# Fitting a nanobody to a Burkholderiales acetyltransferase

A phenylalanine offers its aromatic ring at one side of this binding site, a stretch of largely hydrophobic strands bordered by acidic loops. The target is an acetyltransferase from Burkholderiales, and the binder is a nanobody. Every structure and binding verdict here is predicted by computation, and none is measured.

Target sequence: MLARHTLIDYDREMALVAVYKERAPARDGEFSEAEHMIGVSRYIANPDLTSCEFSLVVDDKFNGQGLGSRLMLSIMDVARHKGLSEIDGLALVNNASILKLIKNLGFQIQTCAEGPDFKLCRKTL

Starting nanobody: EVQLVESGGGLVQAGGSLRLSCVASGIGSSLDVMAWYRQPPGNERDWVATIAFDNIKYADSVKGRFTVSRDNAKNTLYLQMNSLEPEDTATYYCWDFLGRIWGQGTLVTVSS

Predicted complex (target, then binder):
Amino acid sequence: MLARHTLIDYDREMALVAVYKERAPARDGEFSEAEHMIGVSRYIANPDLTSCEFSLVVDDKFNGQGLGSRLMLSIMDVARHKGLSEIDGLALVNNASILKLIKNLGFQIQTCAEGPDFKLCRKTL
Amino acid sequence: EVQLVESGGGLVQAGGSLRLSCVASGIGSSLDVMAWYRQPPGNERDWVATIAFDNIKYADSVKGRFTVSRDNAKNTLYLQMNSLEPEDTATYYCWDFLGRIWGQGTLVTVSS
């Protein structure tokens, strides 16, 4: 079992993807990999260039390993370095530890129409 | 860029069944976190169901009658709708959480 962190960058977007890789030997020295996304945070700068929107989701099977914290802190750091003053977004809060994380990071949290497990989250940076 | 195309809507009598499909395509498409919504004529869009990895949740109004599934090989999300009622009449949309992308919708009409 192999886990790794993959970064994807775009003009006004960034995504941090956590993957779990299953790796098997293949003939002739090649290897075969199957990647499974286990968590992602994504940020998109709004046109006003003072705020951005984020998304956060972590697979239930990998909760409790600090993955949510690592994904969120990294996205917030990028937003801070770009000089943004506000971050808001949508988190899939599928357990109490994700909710506690978001609260501990200082986000204001609201329910939303997207479903009972999705939360609207807002924070001044 | 992710694109979502719904299909399978149509006219069905109360008590009947339909299966809706949502085919995802484009770079970065994935079925890991998806949802179904519906918009009844003249009303606001209502949440129907969410699938996140292995966890599926349903709105109370459809629980027990609707089933979400996916086929990763076909990059397709399904909504099986059984025991349909006239109140289920709506345009049904799939939604990709990570891309914040909606499909164009497929109309379901349930006649009494």
């Amino acid at each position: 079992m192999l886990a790794r962190h993959t970064l994807i960058d775009y003009d006004r977007e960034m995504a941090l993807v956590a993957v779990y890789k299953e790796r098997a030997p293949a003939r002739d020295g090649e290897f075969s990999e199957a990647e499974h996304m286990i968590g992602v945070s994504r940020y998109i700068a709004n046109p006003d260039l003072t705020s951005c929107e984020f998304s956060l989701v972590v697979d239930d099977k990998f909760n409790g390993q600090g993955l949510g914290s690592r994904l969120m802190l990294s996205i917030m750091d990028v937003a801070r370095h770009k000089g943004l003053s506000e971050i808001d977004g949508l988190a899939l809060v599928n357990n109490a530890s994700i909710l506690k994380l978001i609260k501990n990071l200082g986000f204001q949290i609201q329910t939303c129409a997207e479903g009972p497990d999705f939360k609207l989250c807002r924070k001044t940076l | 860029e992710v694109q979502l195309v719904e299909s399978g809507g149509g006219l069905v009598q109360a008590g009947g069944s339909l299966r809706l499909s949502c085919v995802a395509s484009g770079i970065g498409s994935s079925l890991d976190v998806m949802a179904w919504y519906r918009q009844p004529p003249g009303n606001e869009r209502d949440w129907v169901a969410t699938i996140a990895f292995d966890n599926i949740k349903y709105a109370d109004s459809v629980k027990g009658r609707f089933t979400v599934s996916r086929d990763n090989a076909k990059n397709t999300l399904y909504l099986q709708m059984n025991s349909l009622e006239p109140e289920d009449t709506a345009t049904y949309y799939c939604w990709d959480f990570l891309g914040r992308i909606w499909g164009q919708g497929t109309l379901v009409t349930v006649s009494s």

Residues are numbered sequentially along each chain, without an antibody scheme. All mutations are in the binder, and each variant is built from and compared with the incumbent, the best design so far.

## CDR3 and its neighbours on the strands

Problem: In the computational model, does F97V tighten or loosen the complex?

Solution: It loosens it. In CDR3, binder F97 lies against target S55, L56, V57, L90 and F118. Valine is also hydrophobic but is probably too short to cover that patch, although the variant has no reliable pose to confirm this.

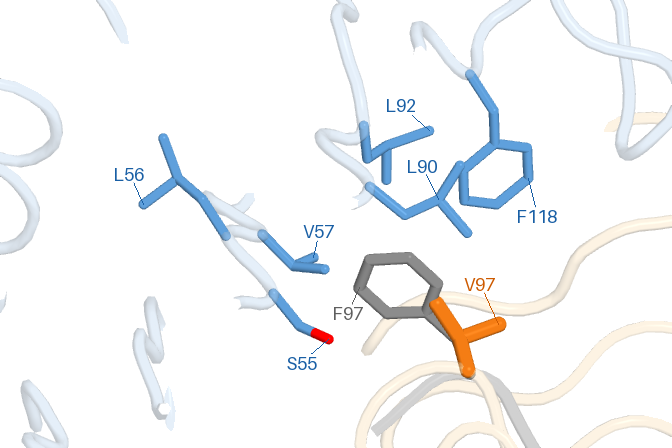
F97V beside target V57, L90 and F118, with the old side chain gray, the new one orange and target residues blue. Only one of the repeated predictions is pictured each time, with dashes for its possible hydrogen bonds; only those that persist from model to model count as bonds in the text.

Problem: Good or bad for predicted binding: T50S+R100E?

Solution: Bad. Binder T50, in CDR2, touches target F118, while binder R100, in CDR3, forms a salt bridge with target E53 and hydrogen bonds with target S55 and the F54 backbone. The variant's placement is uncertain. Facing an acid with glutamate plausibly hurts, but T50S may contribute.

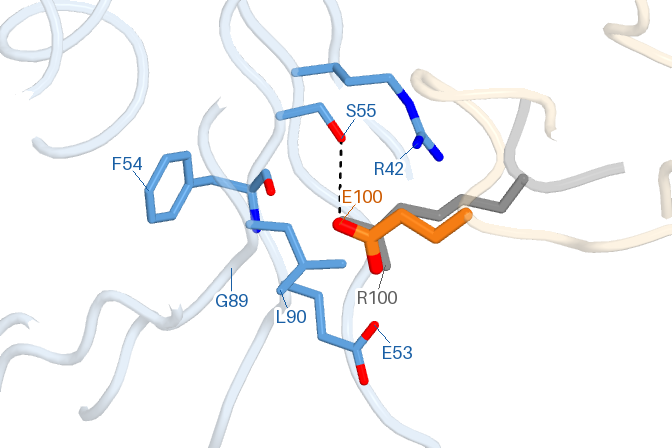
R100E with target R42, E53, F54 and S55.

Problem: A quick check on V33M+A52M: gain, loss or wash?

Solution: A predicted loss. Binder V33, in CDR1, rests on target V57, and binder A52, in CDR2, grazes target L92. Two long methionines might fit awkwardly here, but without a trustworthy pose the cause stays open.

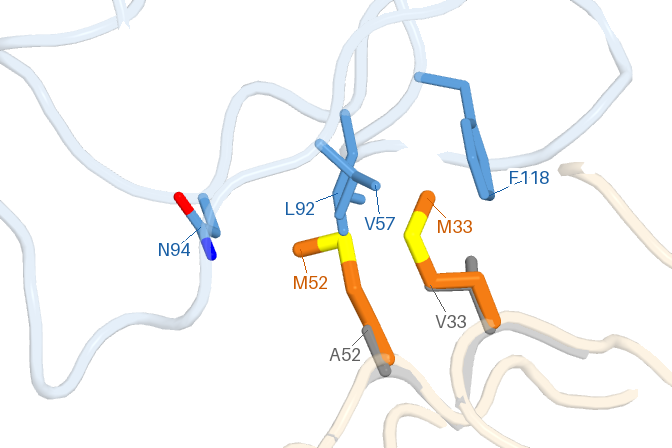
V33M+A52M laid onto the earlier design's pose, near target V57, L92, N94 and F118.

Problem: Is T50K+G99I likely to strengthen binding?

Solution: No, it is expected to weaken it. Lysine brings a charge to the position against target F118, and isoleucine adds bulk where binder G99 only brushes target R42. Losing glycine could also strain CDR3. These remain guesses, since the model cannot place the variant confidently.

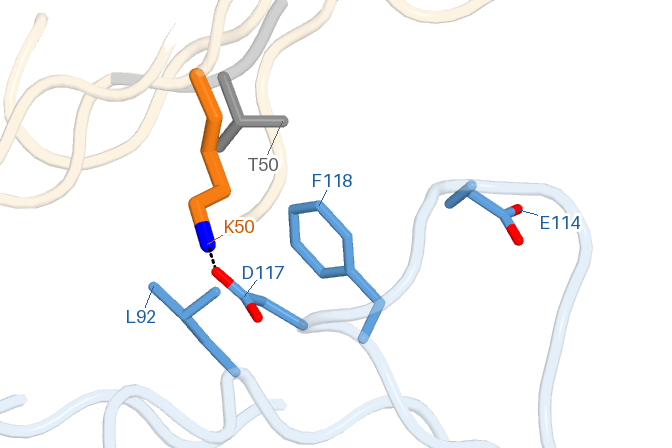
T50K among target L92, E114, D117 and F118.

## CDR2 and the acidic loop

Problem: Does S30R+F53M compromise binding relative to the incumbent?

Solution: No, the two are predicted to be about even, and the starting design stays. In CDR2, binder M53 keeps the phenylalanine's contacts with target M37, I38, V57 and D59, losing V58, which suggests that a long hydrophobic chain can stand in for the ring. In CDR1, binder S30 skims target M37, whereas its replacement sits near the like charge of target R4.

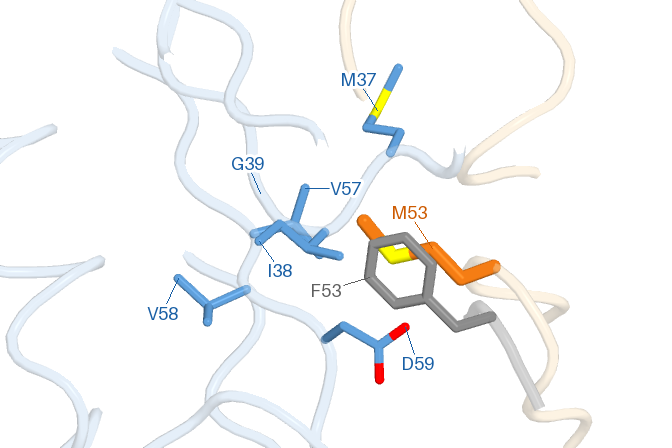
F53M against target M37, I38, V57, V58 and D59.

Problem: If A52Y+R100K were built, would it beat the incumbent at binding the target?

Solution: Most likely yes, the model says, and it becomes the incumbent. Where alanine hardly reaches target L92, binder Y52 packs against target V57, D60 and L92 and hydrogen-bonds to D60. Binder K100 keeps the bond to the target F54 backbone but loses E53 and S55. The tyrosine therefore looks the likelier source of the gain, though neither mutation is tested alone.

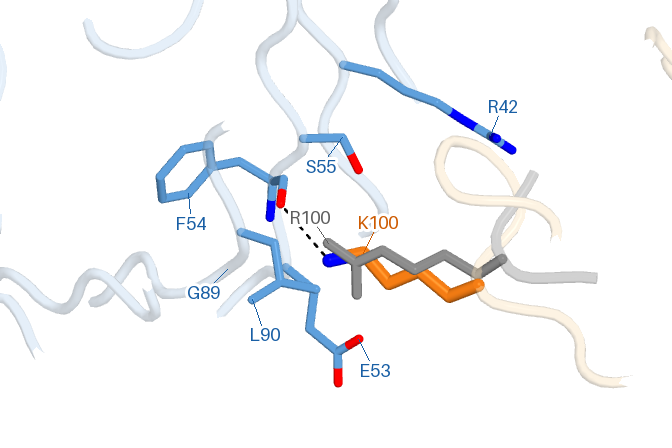
R100K with target E53, F54, S55 and L90.

Problem: Does Y52H+L98E tighten or loosen the modelled complex?

Solution: It loosens it greatly, leaving no dependable pose. Histidine may be too short to reproduce the tyrosine's packing and its bond to target D60. In CDR3, binder L98 covers target V40 and makes a backbone hydrogen bond with target R42, so glutamate would put a charge against a hydrophobic residue. Either mutation could be responsible.

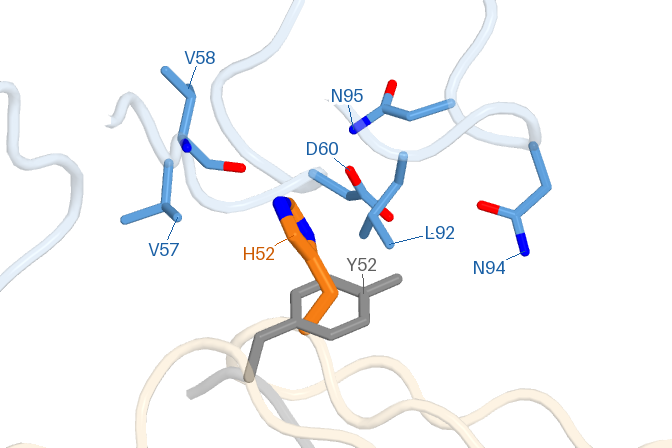
Y52H near target V57, D60, L92 and N94.

Problem: Is F53I+N55D good or bad for binding?

Solution: Very bad, by prediction, and the binder's position becomes unclear. In the incumbent, binder F53 spans target M37 to V40 and V57 to D59, a surface that branched isoleucine may fill poorly. Its CDR2 neighbour N55 hydrogen-bonds to target D59 and touches D60, both of which would probably repel an aspartate.

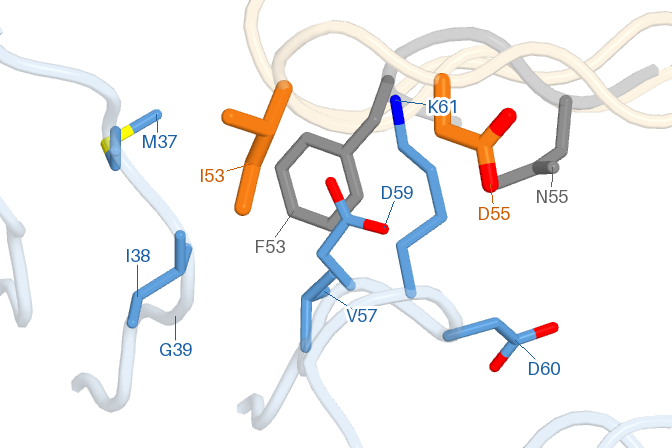
F53I+N55D beside target M37, V57, D59 and D60.

Problem: Gain, loss or wash for Y52A+F53L?

Solution: A loss in the model, which finds no convincing pose. Alanine gives up the ring and hydroxyl that engage target V57, D60 and L92. Leucine keeps binder position 53 hydrophobic but lacks the phenylalanine's flat face. The two effects cannot be separated.

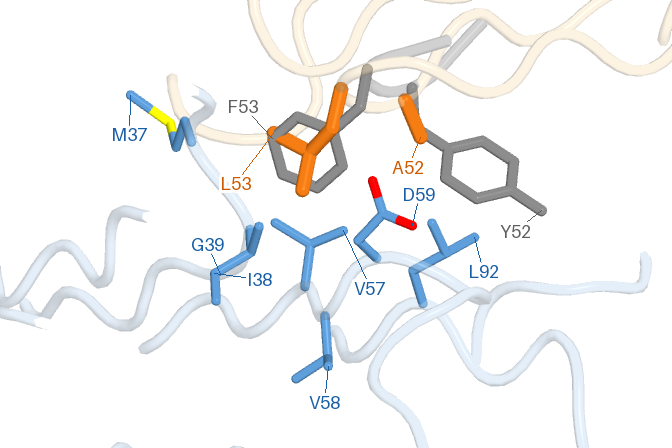
Y52A+F53L with target M37, I38, V57, D59 and L92.

## The middle of the strand surface

Problem: Is F53T+F97M likely to strengthen binding?

Solution: No, predicted binding is far weaker. Both binder phenylalanines touch target V57, and between them they cover much of the strand surface. Removing both rings probably strips out central packing, though the new contacts cannot be read with confidence.

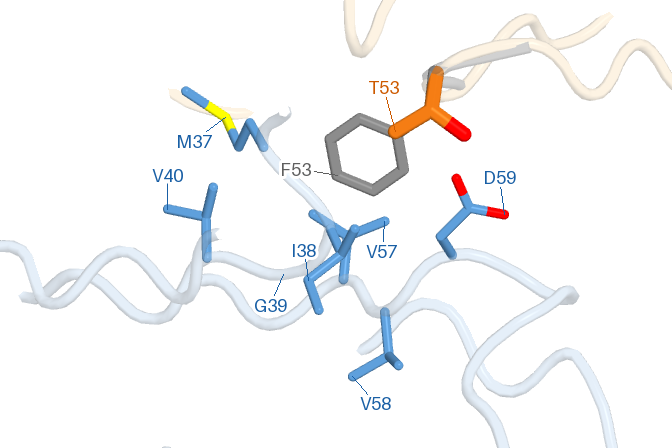
F53T, with the variant laid onto the earlier design's pose, near target M37, V40, V57 and D59.

Problem: Does F97Y compromise binding relative to the incumbent?

Solution: No, it is a predicted improvement and is carried forward. The ring still lies on target S55, V57, L90 and F118, and binder Y97 now hydrogen-bonds to the backbones of target L56 and L90. The added hydroxyl probably satisfies polar main-chain groups within an otherwise greasy patch. Elsewhere, binder Y52 gains contact with target N94, and binder W95 loses target E114.

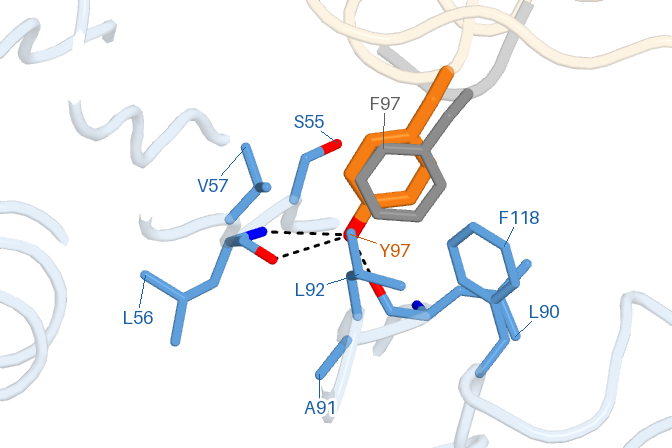
F97Y among target S55, L56, V57, L90 and F118.

Problem: Supposing T50L+K100R were made, would it outdo the incumbent?

Solution: The prediction is yes, and both mutations are kept. Binder K100 by now bonds only to target S55. Arginine retains that bond, recovers the target E53 salt bridge and F54 backbone bond, and leans on E53 and L90, plausibly because its broad tip can serve several partners. Binder L50 meets target F118 as threonine does, with a more hydrophobic surface. Binder W95 regains target E114, while binder Y52 leaves target N94. The credit cannot be divided.

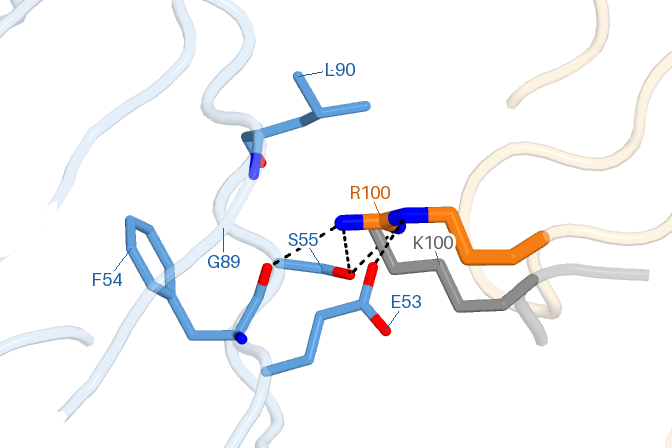
K100R with target E53, F54, S55 and L90.

Problem: In the model, does Y97M+L98Q make the complex tighter or looser?

Solution: Much looser. Binder M97 still touches target V57, L90 and F118, but loses S55 and both backbone hydrogen bonds. Binder Q98 preserves the leucine's contacts with target V40 and R42, so suspicion falls mainly on Y97M, though a polar amide may suit V40 less well. Among other shifts, binder R100 loses its bond to target S55.

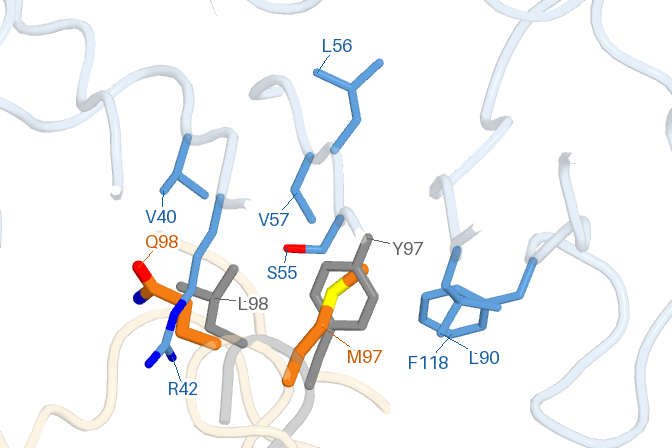
Y97M+L98Q beside target V40, R42, S55, V57, L90 and F118.

Problem: Good or bad for computed binding: Y52A+Y97F?

Solution: Very bad. Binder F97 keeps the ring packing but cannot make the hydroxyl's bonds to the target backbone. Binder A52 retains only a faint touch on target L92, and nearby binder N55 lets go of target D59 and D60. Together, the tyrosines appear to supply anchoring that these nonpolar replacements lack.

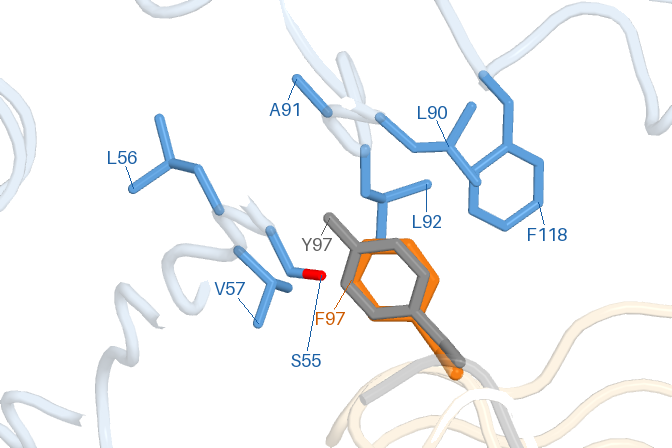
Y97F among target L56, V57, L90 and F118.

## The strand from target H36 to R42

Problem: A quick check on D54R+L98F: gain, loss or wash?

Solution: A predicted gain, giving a new incumbent. In CDR2, binder D54 scarcely meets target K61, whereas arginine lies against target H36. Binder F98 keeps target V40 and the backbone bond with R42, and also reaches target S55. Added packing from either or both seems to outweigh the packing lost between binder K57 and target D117.

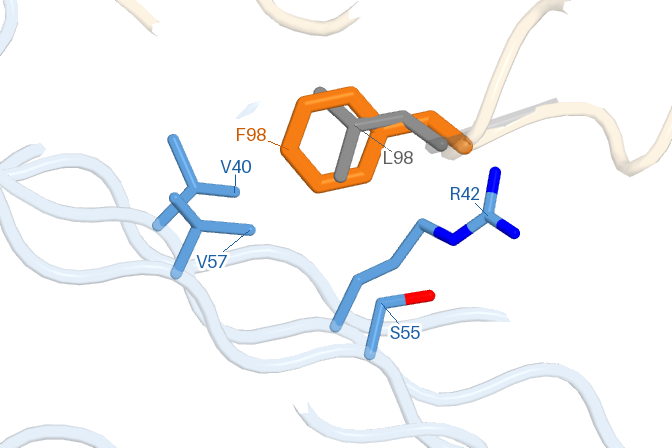
L98F with target V40, R42, S55 and V57.

Problem: Is Y52V+F53R likely to strengthen binding?

Solution: No, it is expected to weaken it sharply. Binder V52 holds only target L92, losing V57 and D60. Binder R53 forms a salt bridge with target D59 and both touches M37 and bonds to its backbone, but abandons target I38 to V40, V57 and V58. Neighbouring contacts rearrange too. The new polar bonds apparently cannot repay so much lost packing.

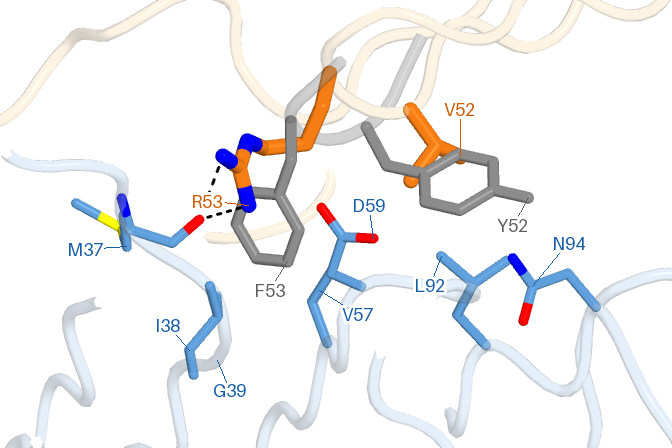
Y52V+F53R near target M37, V57, D59 and L92.

## The whole interface

The best design overall is the D54R+L98F variant, which differs from the start by T50L+A52Y+D54R+F97Y+L98F. It is predicted to bind far better than the starting nanobody, with a confidently modelled interface.

Final nanobody: EVQLVESGGGLVQAGGSLRLSCVASGIGSSLDVMAWYRQPPGNERDWVALIYFRNIKYADSVKGRFTVSRDNAKNTLYLQMNSLEPEDTATYYCWDYFGRIWGQGTLVTVSS

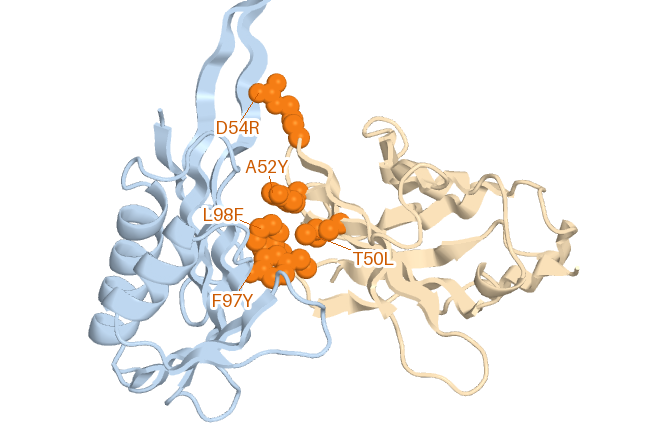
The final complex, with the target pale blue, the binder pale orange and side chains that differ from the start as orange spheres.

The predictions favor aromatic side chains at binder positions 52, 53 and 97, gathered around target V57. The clearest case is tyrosine at 97, supported by a single mutation, which combines ring packing with bonds to the target backbone. Paired mutations point to tyrosine at 52, reaching target D60, and to phenylalanine at 53, where methionine appears tolerable.

Around that core, the favored binder has R100 facing target E53, N55 bonding to target D59, hydrophobic L50 and F98 over target F118 and V40 respectively, and R54 against target H36. These preferences also rest on paired mutations.

The predictions discourage small or branched replacements for the core rings, charges at the hydrophobic contacts of binder positions 50, 53 and 98, and acids at binder positions 55 and 100, which face the target's own acids.